A binder that lies across β-strands has to satisfy two kinds of chemistry at once: exposed valine, isoleucine and leucine side chains offer nonpolar surface, while the serines, threonines, aspartates and arginines among them need water or polar partners. That was the problem posed by this site on a bacterial Activator of Hsp90 ATPase homologue 1/2-like C-terminal domain-containing protein. The structures and binding effects described here, however plausible, were computed and not measured.

Target sequence: MRSTINKTIVLPAKADQLFRMYLDADVHAAFTGAPARVSDVAGAPFEAFGGLLKGTMLSVIKPRLIVQSWRSVNFADDAPDSTLILSFSDEDGEGRIDLVHVDVPENDYQGVTGGWDSRYFEPWLSYLQNN

Starting minibinder, 65 residues: DLDDKKVVVIRAKAGDKNIYIAFIGGFVVIYTADDIDQEKLEKFAEDYKKTTPDDWEVVLIFIAQ

Modelled complex:
Amino acid sequence: MRSTINKTIVLPAKADQLFRMYLDADVHAAFTGAPARVSDVAGAPFEAFGGLLKGTMLSVIKPRLIVQSWRSVNFADDAPDSTLILSFSDEDGEGRIDLVHVDVPENDYQGVTGGWDSRYFEPWLSYLQNN
Amino acid sequence: DLDDKKVVVIRAKAGDKNIYIAFIGGFVVIYTADDIDQEKLEKFAEDYKKTTPDDWEVVLIFIAQ
Repeated sequence: MRSTINKTIVLPAKADQLFRMYLDADVHAAFTGAPARVSDVAGAPFEAFGGLLKGTMLSVIKPRLIVQSWRSVNFADDAPDSTLILSFSDEDGEGRIDLVHVDVPENDYQGVTGGWDSRYFEPWLSYLQNN
Repeated sequence: DLDDKKVVVIRAKAGDKNIYIAFIGGFVVIYTADDIDQEKLEKFAEDYKKTTPDDWEVVLIFIAQ
């Protein structure tokens, strides 16, 4: 069974700033607290948390849309990658991120669902509030 | 009616293969992880664009084989 995760968050920064922060490897690493490899080039590798997360950038439409493949170390070796879609839009002077994460395997579904909040959105909010 | 604040993912079947259509943030993202002929996927996206409101943008993604 493979499932879809859907999340929406509003953070205290403009959407184009949130977009740039995600795609800037140094800033991405700063707010998550772990090494990252990410760029705005379609076909380029994506890595986060020192290699615990891996994928490929599939489409980057500045400053609004990111599509990438995504897998964690918890995916079975023969499992296909999941697909992550991030949409960035302005909402009342703040930045809104809509996330849809397609084909997440059942064995990692709860961990990935919770991880978006605990490893990305909560640290991102904390970073924005302190910088 | 499409709502740019709602996220919807549809799985369309092309034989035993899947084409995904995600409605997110004013985008209609069309992609497949399966080995589908590029010309067929392009035609699917063009047909889908005909039914897509003008203020939404269709994005077709080819995953390398």

All substitutions were in the binder. Each candidate was built on the best design so far and compared with it, and only improvements were carried forward.

The first candidate was V7P, at a loop valine that rested against the target's Asn6, Asp98 and Val100. Predicted binding was reduced. Proline kept only the Val100 contact. Elsewhere, the target's Arg64 lost a hydrogen bond to the binder's Gly25 backbone and gained a salt bridge to its Glu57, suggesting that in this background proline altered how the binder sat.

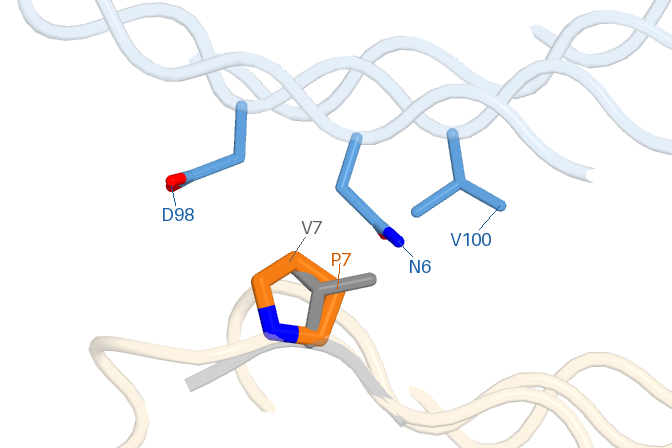
V7P is shown with target Asn6, Asp98 and Val100, with the old side chain gray, the new one orange and target residues blue. In every panel, a dashed line is a polar contact in that particular model; a bond that most other predictions lack is treated as absent in the text.

E39K reversed the charge of a helix residue that had no lasting contact with the target. Predicted binding was essentially unchanged. The lysine found no partner either, and the loss of contact between binder Val7 and target Asp98 carried no evident cost.

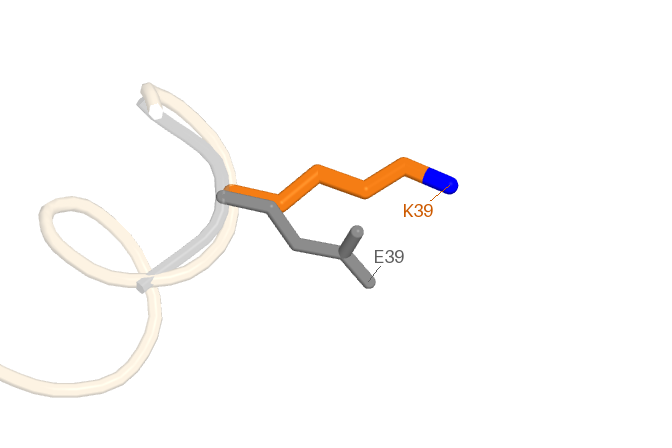
E39K is shown, with no target residue near enough to draw.

Y31A removed a ring on the binder's third strand that lay against the target's Thr83. The modelled interaction became much weaker. Alanine made no stable contact, and binder Val7 and Val9 lost their hold on target Val100 and Val102, respectively, although Val9 gained Thr4. The tyrosine probably both covered Thr83 and steadied the wider interface.

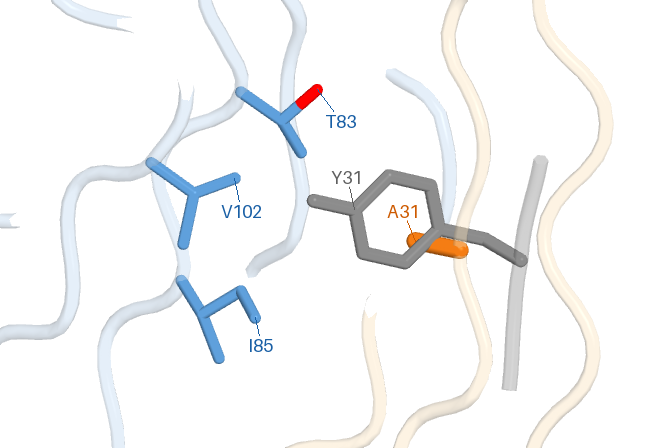
Y31A is shown with target Thr83, Ile85 and Val102.

I24V trimmed one carbon from a second-strand residue nestled among the target's Ile85, Ser87, Asp98 and Val100. This candidate underperformed in silico. Valine no longer reached Ser87, and binder Lys5 lost its contacts with target Arg96. New polar links, from binder Gly25 to target Ser87 and binder Glu57 to target Arg64, apparently could not make up for the poorer fit.

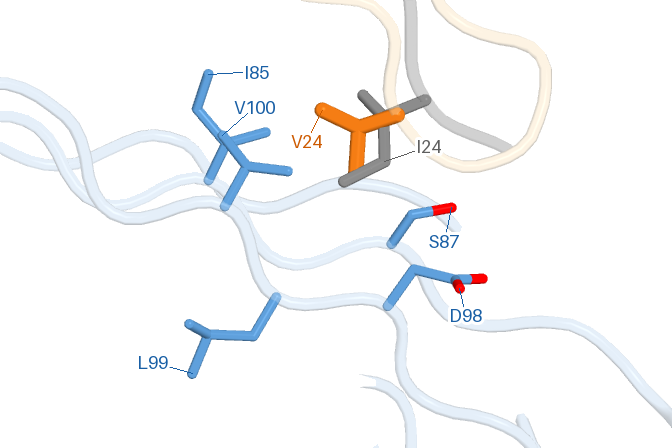
I24V is shown with target Ile85, Ser87, Asp98 and Val100.

V7T placed a hydroxyl on the loop residue that met the target's Asn6, Asp98 and Val100. Predicted binding stayed about level, so valine remained. Threonine only grazed Asn6 and Asp98, which suggests that close nonpolar packing at this position contributed little.

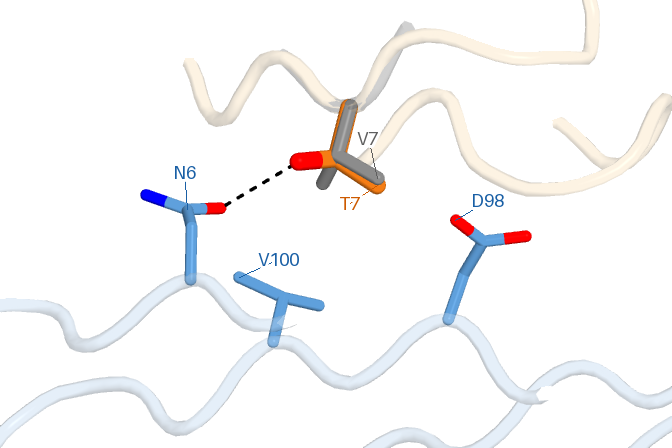
V7T is shown with target Asn6, Asp98 and Val100.

V9F+V58M enlarged two valines: Val9, on the first strand against the target's Val100 and Val102, and Val58, on the fourth strand without a stable target contact. The pair was predicted to impair binding. Phe9 traded Val100 for target Thr4, Met58 made no lasting contact, and the binder lost its Val7 contact with Asn6 and its Tyr20 hydrogen bond to Asp103. The ring may have been too bulky, but neither substitution was tested alone.

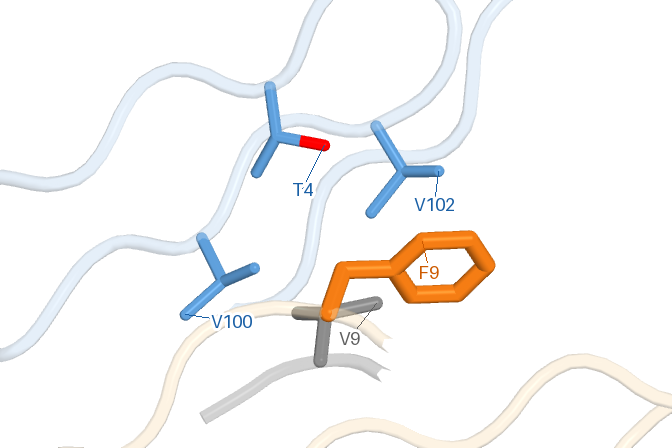
V9F is shown with target Thr4, Val100 and Val102.

I61L moved the branch point of a fourth-strand side chain that touched the target's Leu58, Ser59 and Val67. The candidate was predicted to bind worse. Leucine held Ser59 and Val67 but lost Leu58. Because the two isomers are similarly hydrophobic, shape was the likely cause.

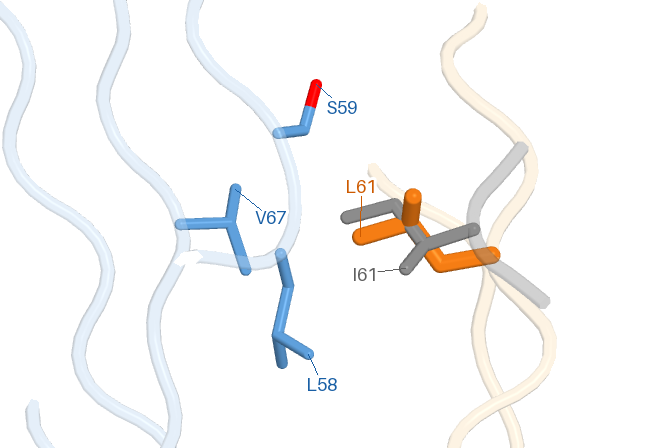
I61L is shown with target Leu58, Ser59 and Val67.

K5N replaced a loop lysine that lay along the target's Arg96 and formed a backbone hydrogen bond with it, bringing two positive charges close together. The modelled interaction got weaker. Asparagine kept the packing and the backbone bond, removed the like charge and added a hydrogen bond to Arg96, so these contacts did not explain the loss.

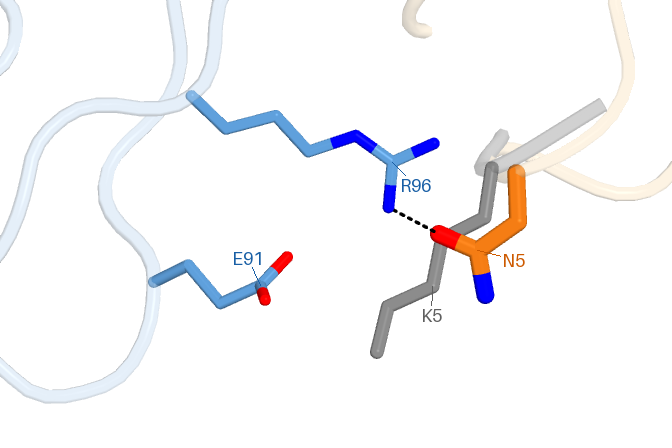
K5N is shown with target Glu91 and Arg96.

G25S added a side chain to a loop glycine whose backbone hydrogen-bonded to the target's Arg64. Predicted binding was sharply reduced. Serine kept that bond and made another to target Asp98, while binder Val9 came away from target Val100. The loop may need glycine's small size or backbone freedom more than an extra hydrogen bond.

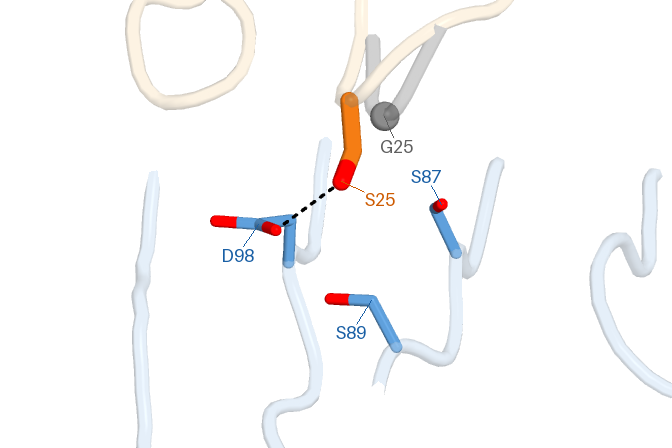
G25S is shown with target Ser87, Ser89 and Asp98.

V59M lengthened a fourth-strand residue that sat against the target's Ile61. It underperformed badly in silico. Methionine made no persistent contact, and the binder's own Ile61 lost target Ser59 while its Val7 lost Asn6. A compact, β-branched valine probably suited both the strand and this nonpolar patch better than a long, flexible chain.

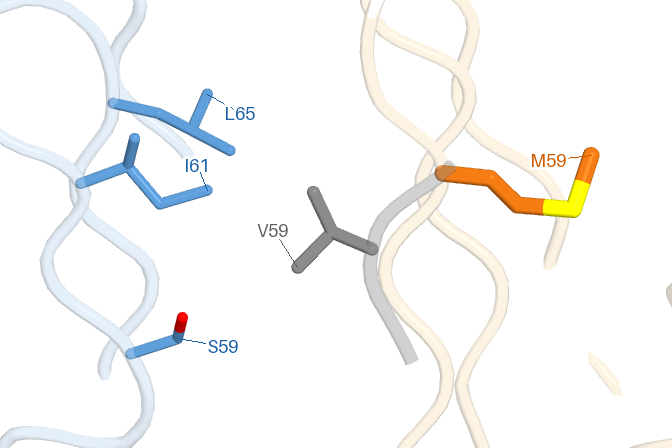
V59M is shown with target Ser59, Ile61 and Leu65.

Y20T shortened a second-strand tyrosine that leaned on the target's Val102 and hydrogen-bonded to its Asp103. Predicted binding was improved, and this became the best design so far. Threonine only brushed Val102, and binder Val7 and Val9 lost contact with target Asp98 and Val100, respectively. These losses did not account for the gain; threonine's preference for β-strands may have helped.

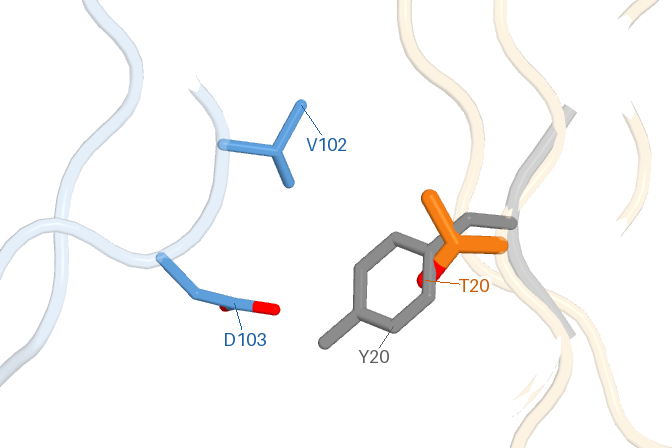
Y20T is shown with target Val102 and Asp103.

On that background, A22W put an indole in place of a second-strand methyl group that just reached the target's Ile85. The candidate was predicted to bind far worse. The complex could not be modelled reliably, so no new contacts could be read. Most likely there was too little room for tryptophan between the two proteins.

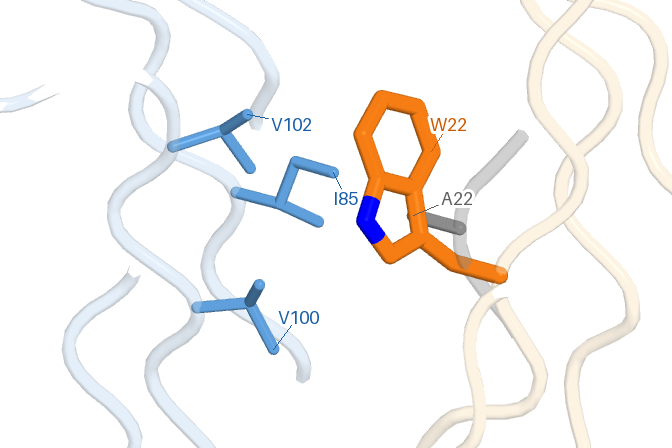
A22W is shown with target Ile85, Val100 and Val102.

R11Y+E57W made two charged strand residues aromatic. Arg11 had formed a salt bridge with the target's Asp103, and Glu57 had lightly touched the target's Ile61 and Arg64. The modelled interaction weakened greatly. Tyr11 hydrogen-bonded to target Thr4 and lay on Val102, while Trp57 found no stable partner. Losing the salt bridge was a plausible cause, though the tryptophan could also have been responsible.

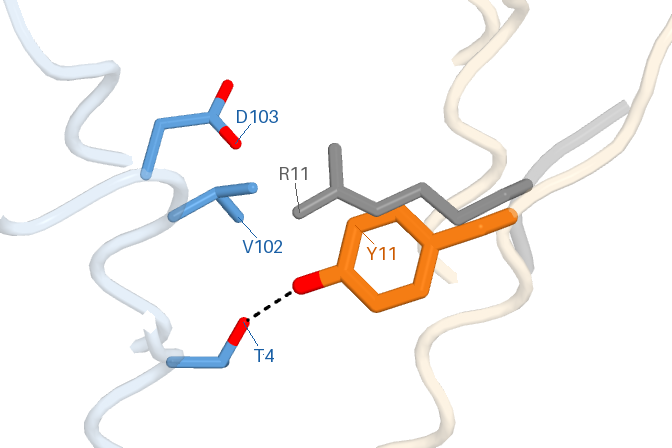
R11Y is shown with target Thr4, Val102 and Asp103.

V7P+F62N changed the loop valine, which now touched the target's Asn6 and Val100, along with a fourth-strand phenylalanine that had no lasting target contact. The pair outperformed the best design so far in silico, and both substitutions were kept. Pro7 touched only Val100, and Asn62 stayed off the target. V7P alone had been unfavorable before Y20T, so the gain could reflect F62N, the changed background or the combination.

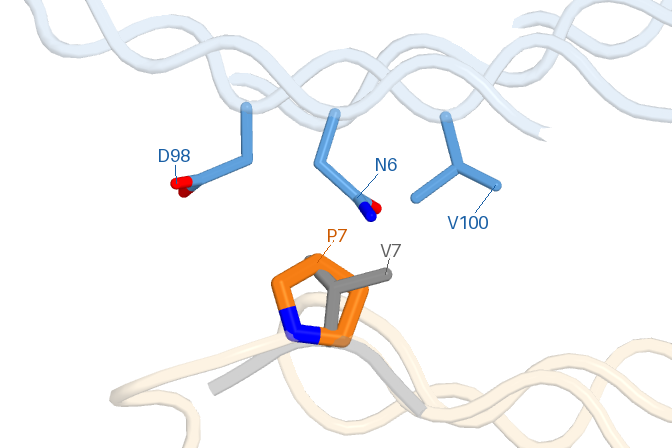
V7P is shown with target Asn6, Asp98 and Val100.

I24Y introduced a phenol where isoleucine fitted among the target's Ile85, Ser87, Asp98 and Val100. It was predicted to impair binding severely. Tyrosine hydrogen-bonded to target Thr8 and Asp98 but left Ile85 and Ser87. Binder Phe27 also lost target Ile61, although binder Pro7 and Val29 gained contacts. Taken with I24V, this suggested a space closely matched to isoleucine.

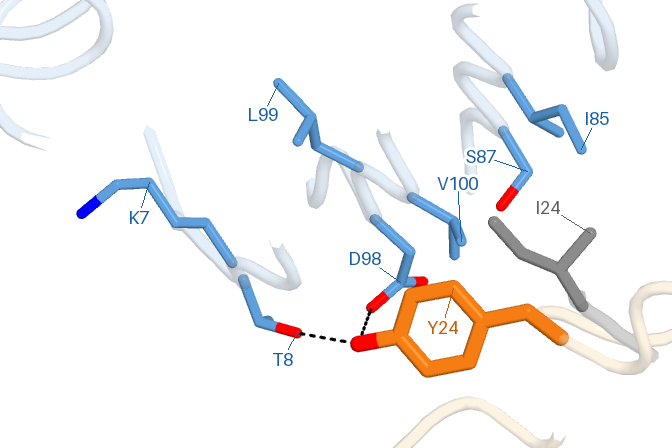
I24Y is shown with target Thr8, Ile85, Ser87, Asp98 and Val100.

A64G removed a methyl group near the binder's C-terminus that did not engage the target. Predicted binding hardly moved, and alanine was retained. Glycine made no stable contact either, as expected for a position outside the interface.

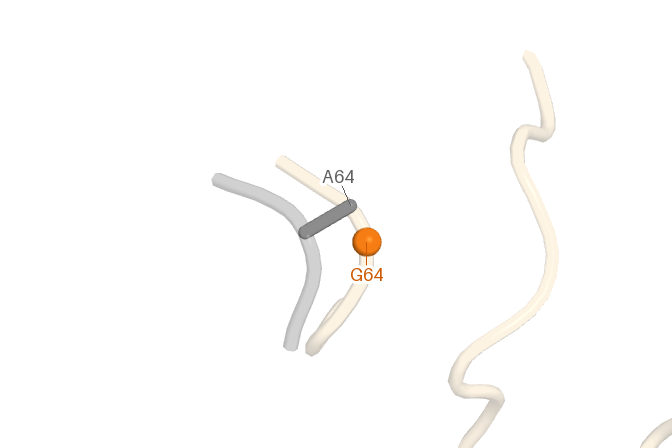
A64G is shown, with no target residue close enough to include.

D4P replaced a loop aspartate in marginal contact with the target's Arg96. The modelled interaction got stronger, and the substitution was carried forward. Proline had no persistent target contact, so its benefit was probably indirect, perhaps from stiffening the backbone beside binder Lys5.

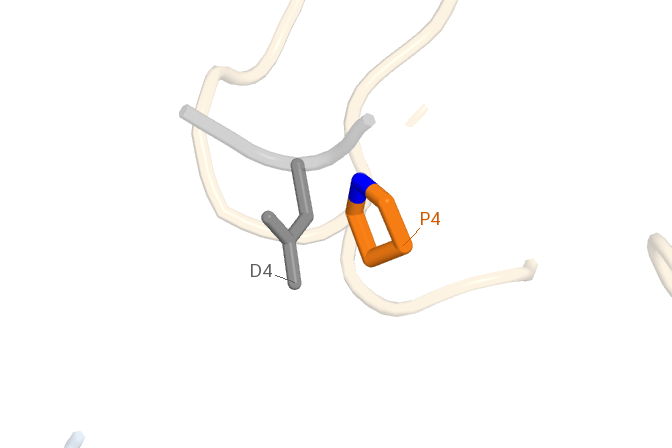
D4P is shown, with no target residue in drawing range.

V29W enlarged a third-strand valine that rested on the target's Ile85. Predicted binding was greatly reduced. Tryptophan reached target Val67 and Thr83 as well as Ile85, but touching more residues need not mean fitting better. As at binder position 22, the indole may have crowded a closely packed region.

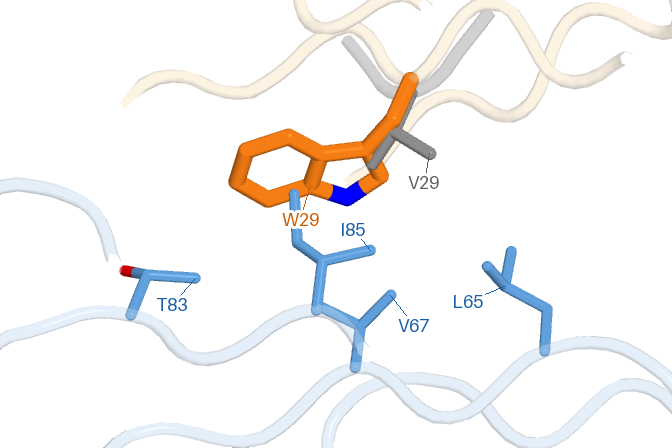
V29W is shown with target Leu65, Val67, Thr83 and Ile85.

R11K exchanged one cation for another at the first-strand salt bridge to the target's Asp103. Predicted binding was about the same, and arginine stayed. Lysine preserved the bridge, suggesting that positive charge mattered more here than the group carrying it.

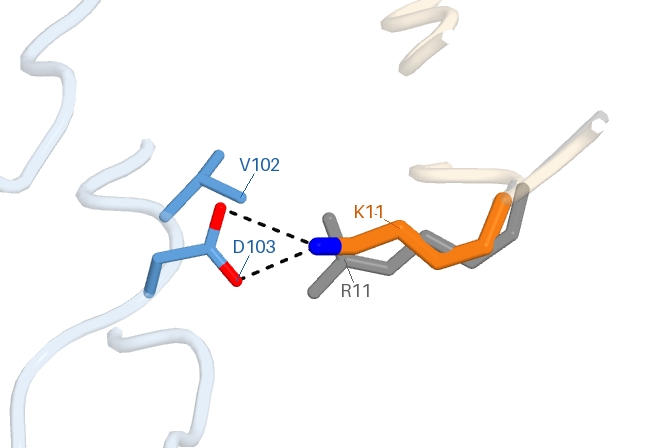
R11K is shown with target Val102 and Asp103.

The best design overall carried D4P+V7P+Y20T+F62N. It was predicted to bind far better than the start, and its interface was modelled with confidence.

Final sequence: DLDPKKPVVIRAKAGDKNITIAFIGGFVVIYTADDIDQEKLEKFAEDYKKTTPDDWEVVLINIAQ

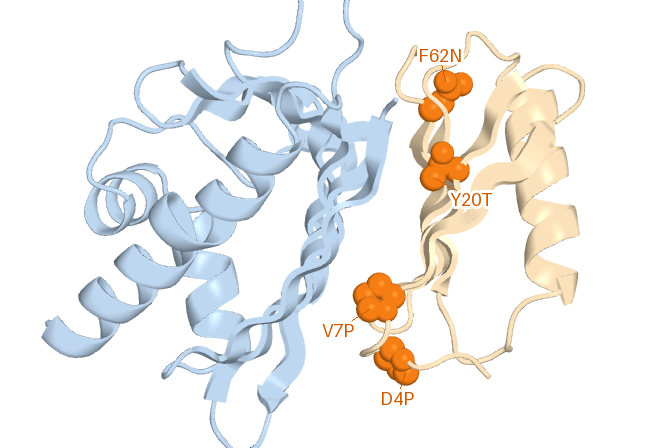
The final complex is shown with the target pale blue, the binder pale orange and the side chains that differ from the start as orange spheres.

The predictions favor a binder sheet whose nonpolar side chains closely match the target's surface. Isoleucine is preferred at binder position 24, over target Ile85, Ser87, Asp98 and Val100, and at position 61, over target Leu58, Ser59 and Val67. Compact valines at 9, 29 and 59 meet target Val102, Ile85 and Ile61, respectively, with a small residue at 22 and glycine at 25. Tyrosine at 31 covers target Thr83. The binder's Phe27, against target Ile61, Arg64 and Leu65, and its Ile63, against target Leu58, complete this face but were never varied.

At the polar edges, the predictions favor arginine or lysine at binder position 11, facing target Asp103, and lysine at 5, which in the final model paired with target Glu91 while keeping its backbone bond to Arg96. The predicted gains came from residues with little or no target contact: threonine at 20, proline at 4, and proline at 7 together with asparagine at 62. The models argue against putting bulky rings at 22, 24 or 29, removing the ring at 31, or reshaping the well-fitted side chains, even when the change offers an extra hydrogen bond.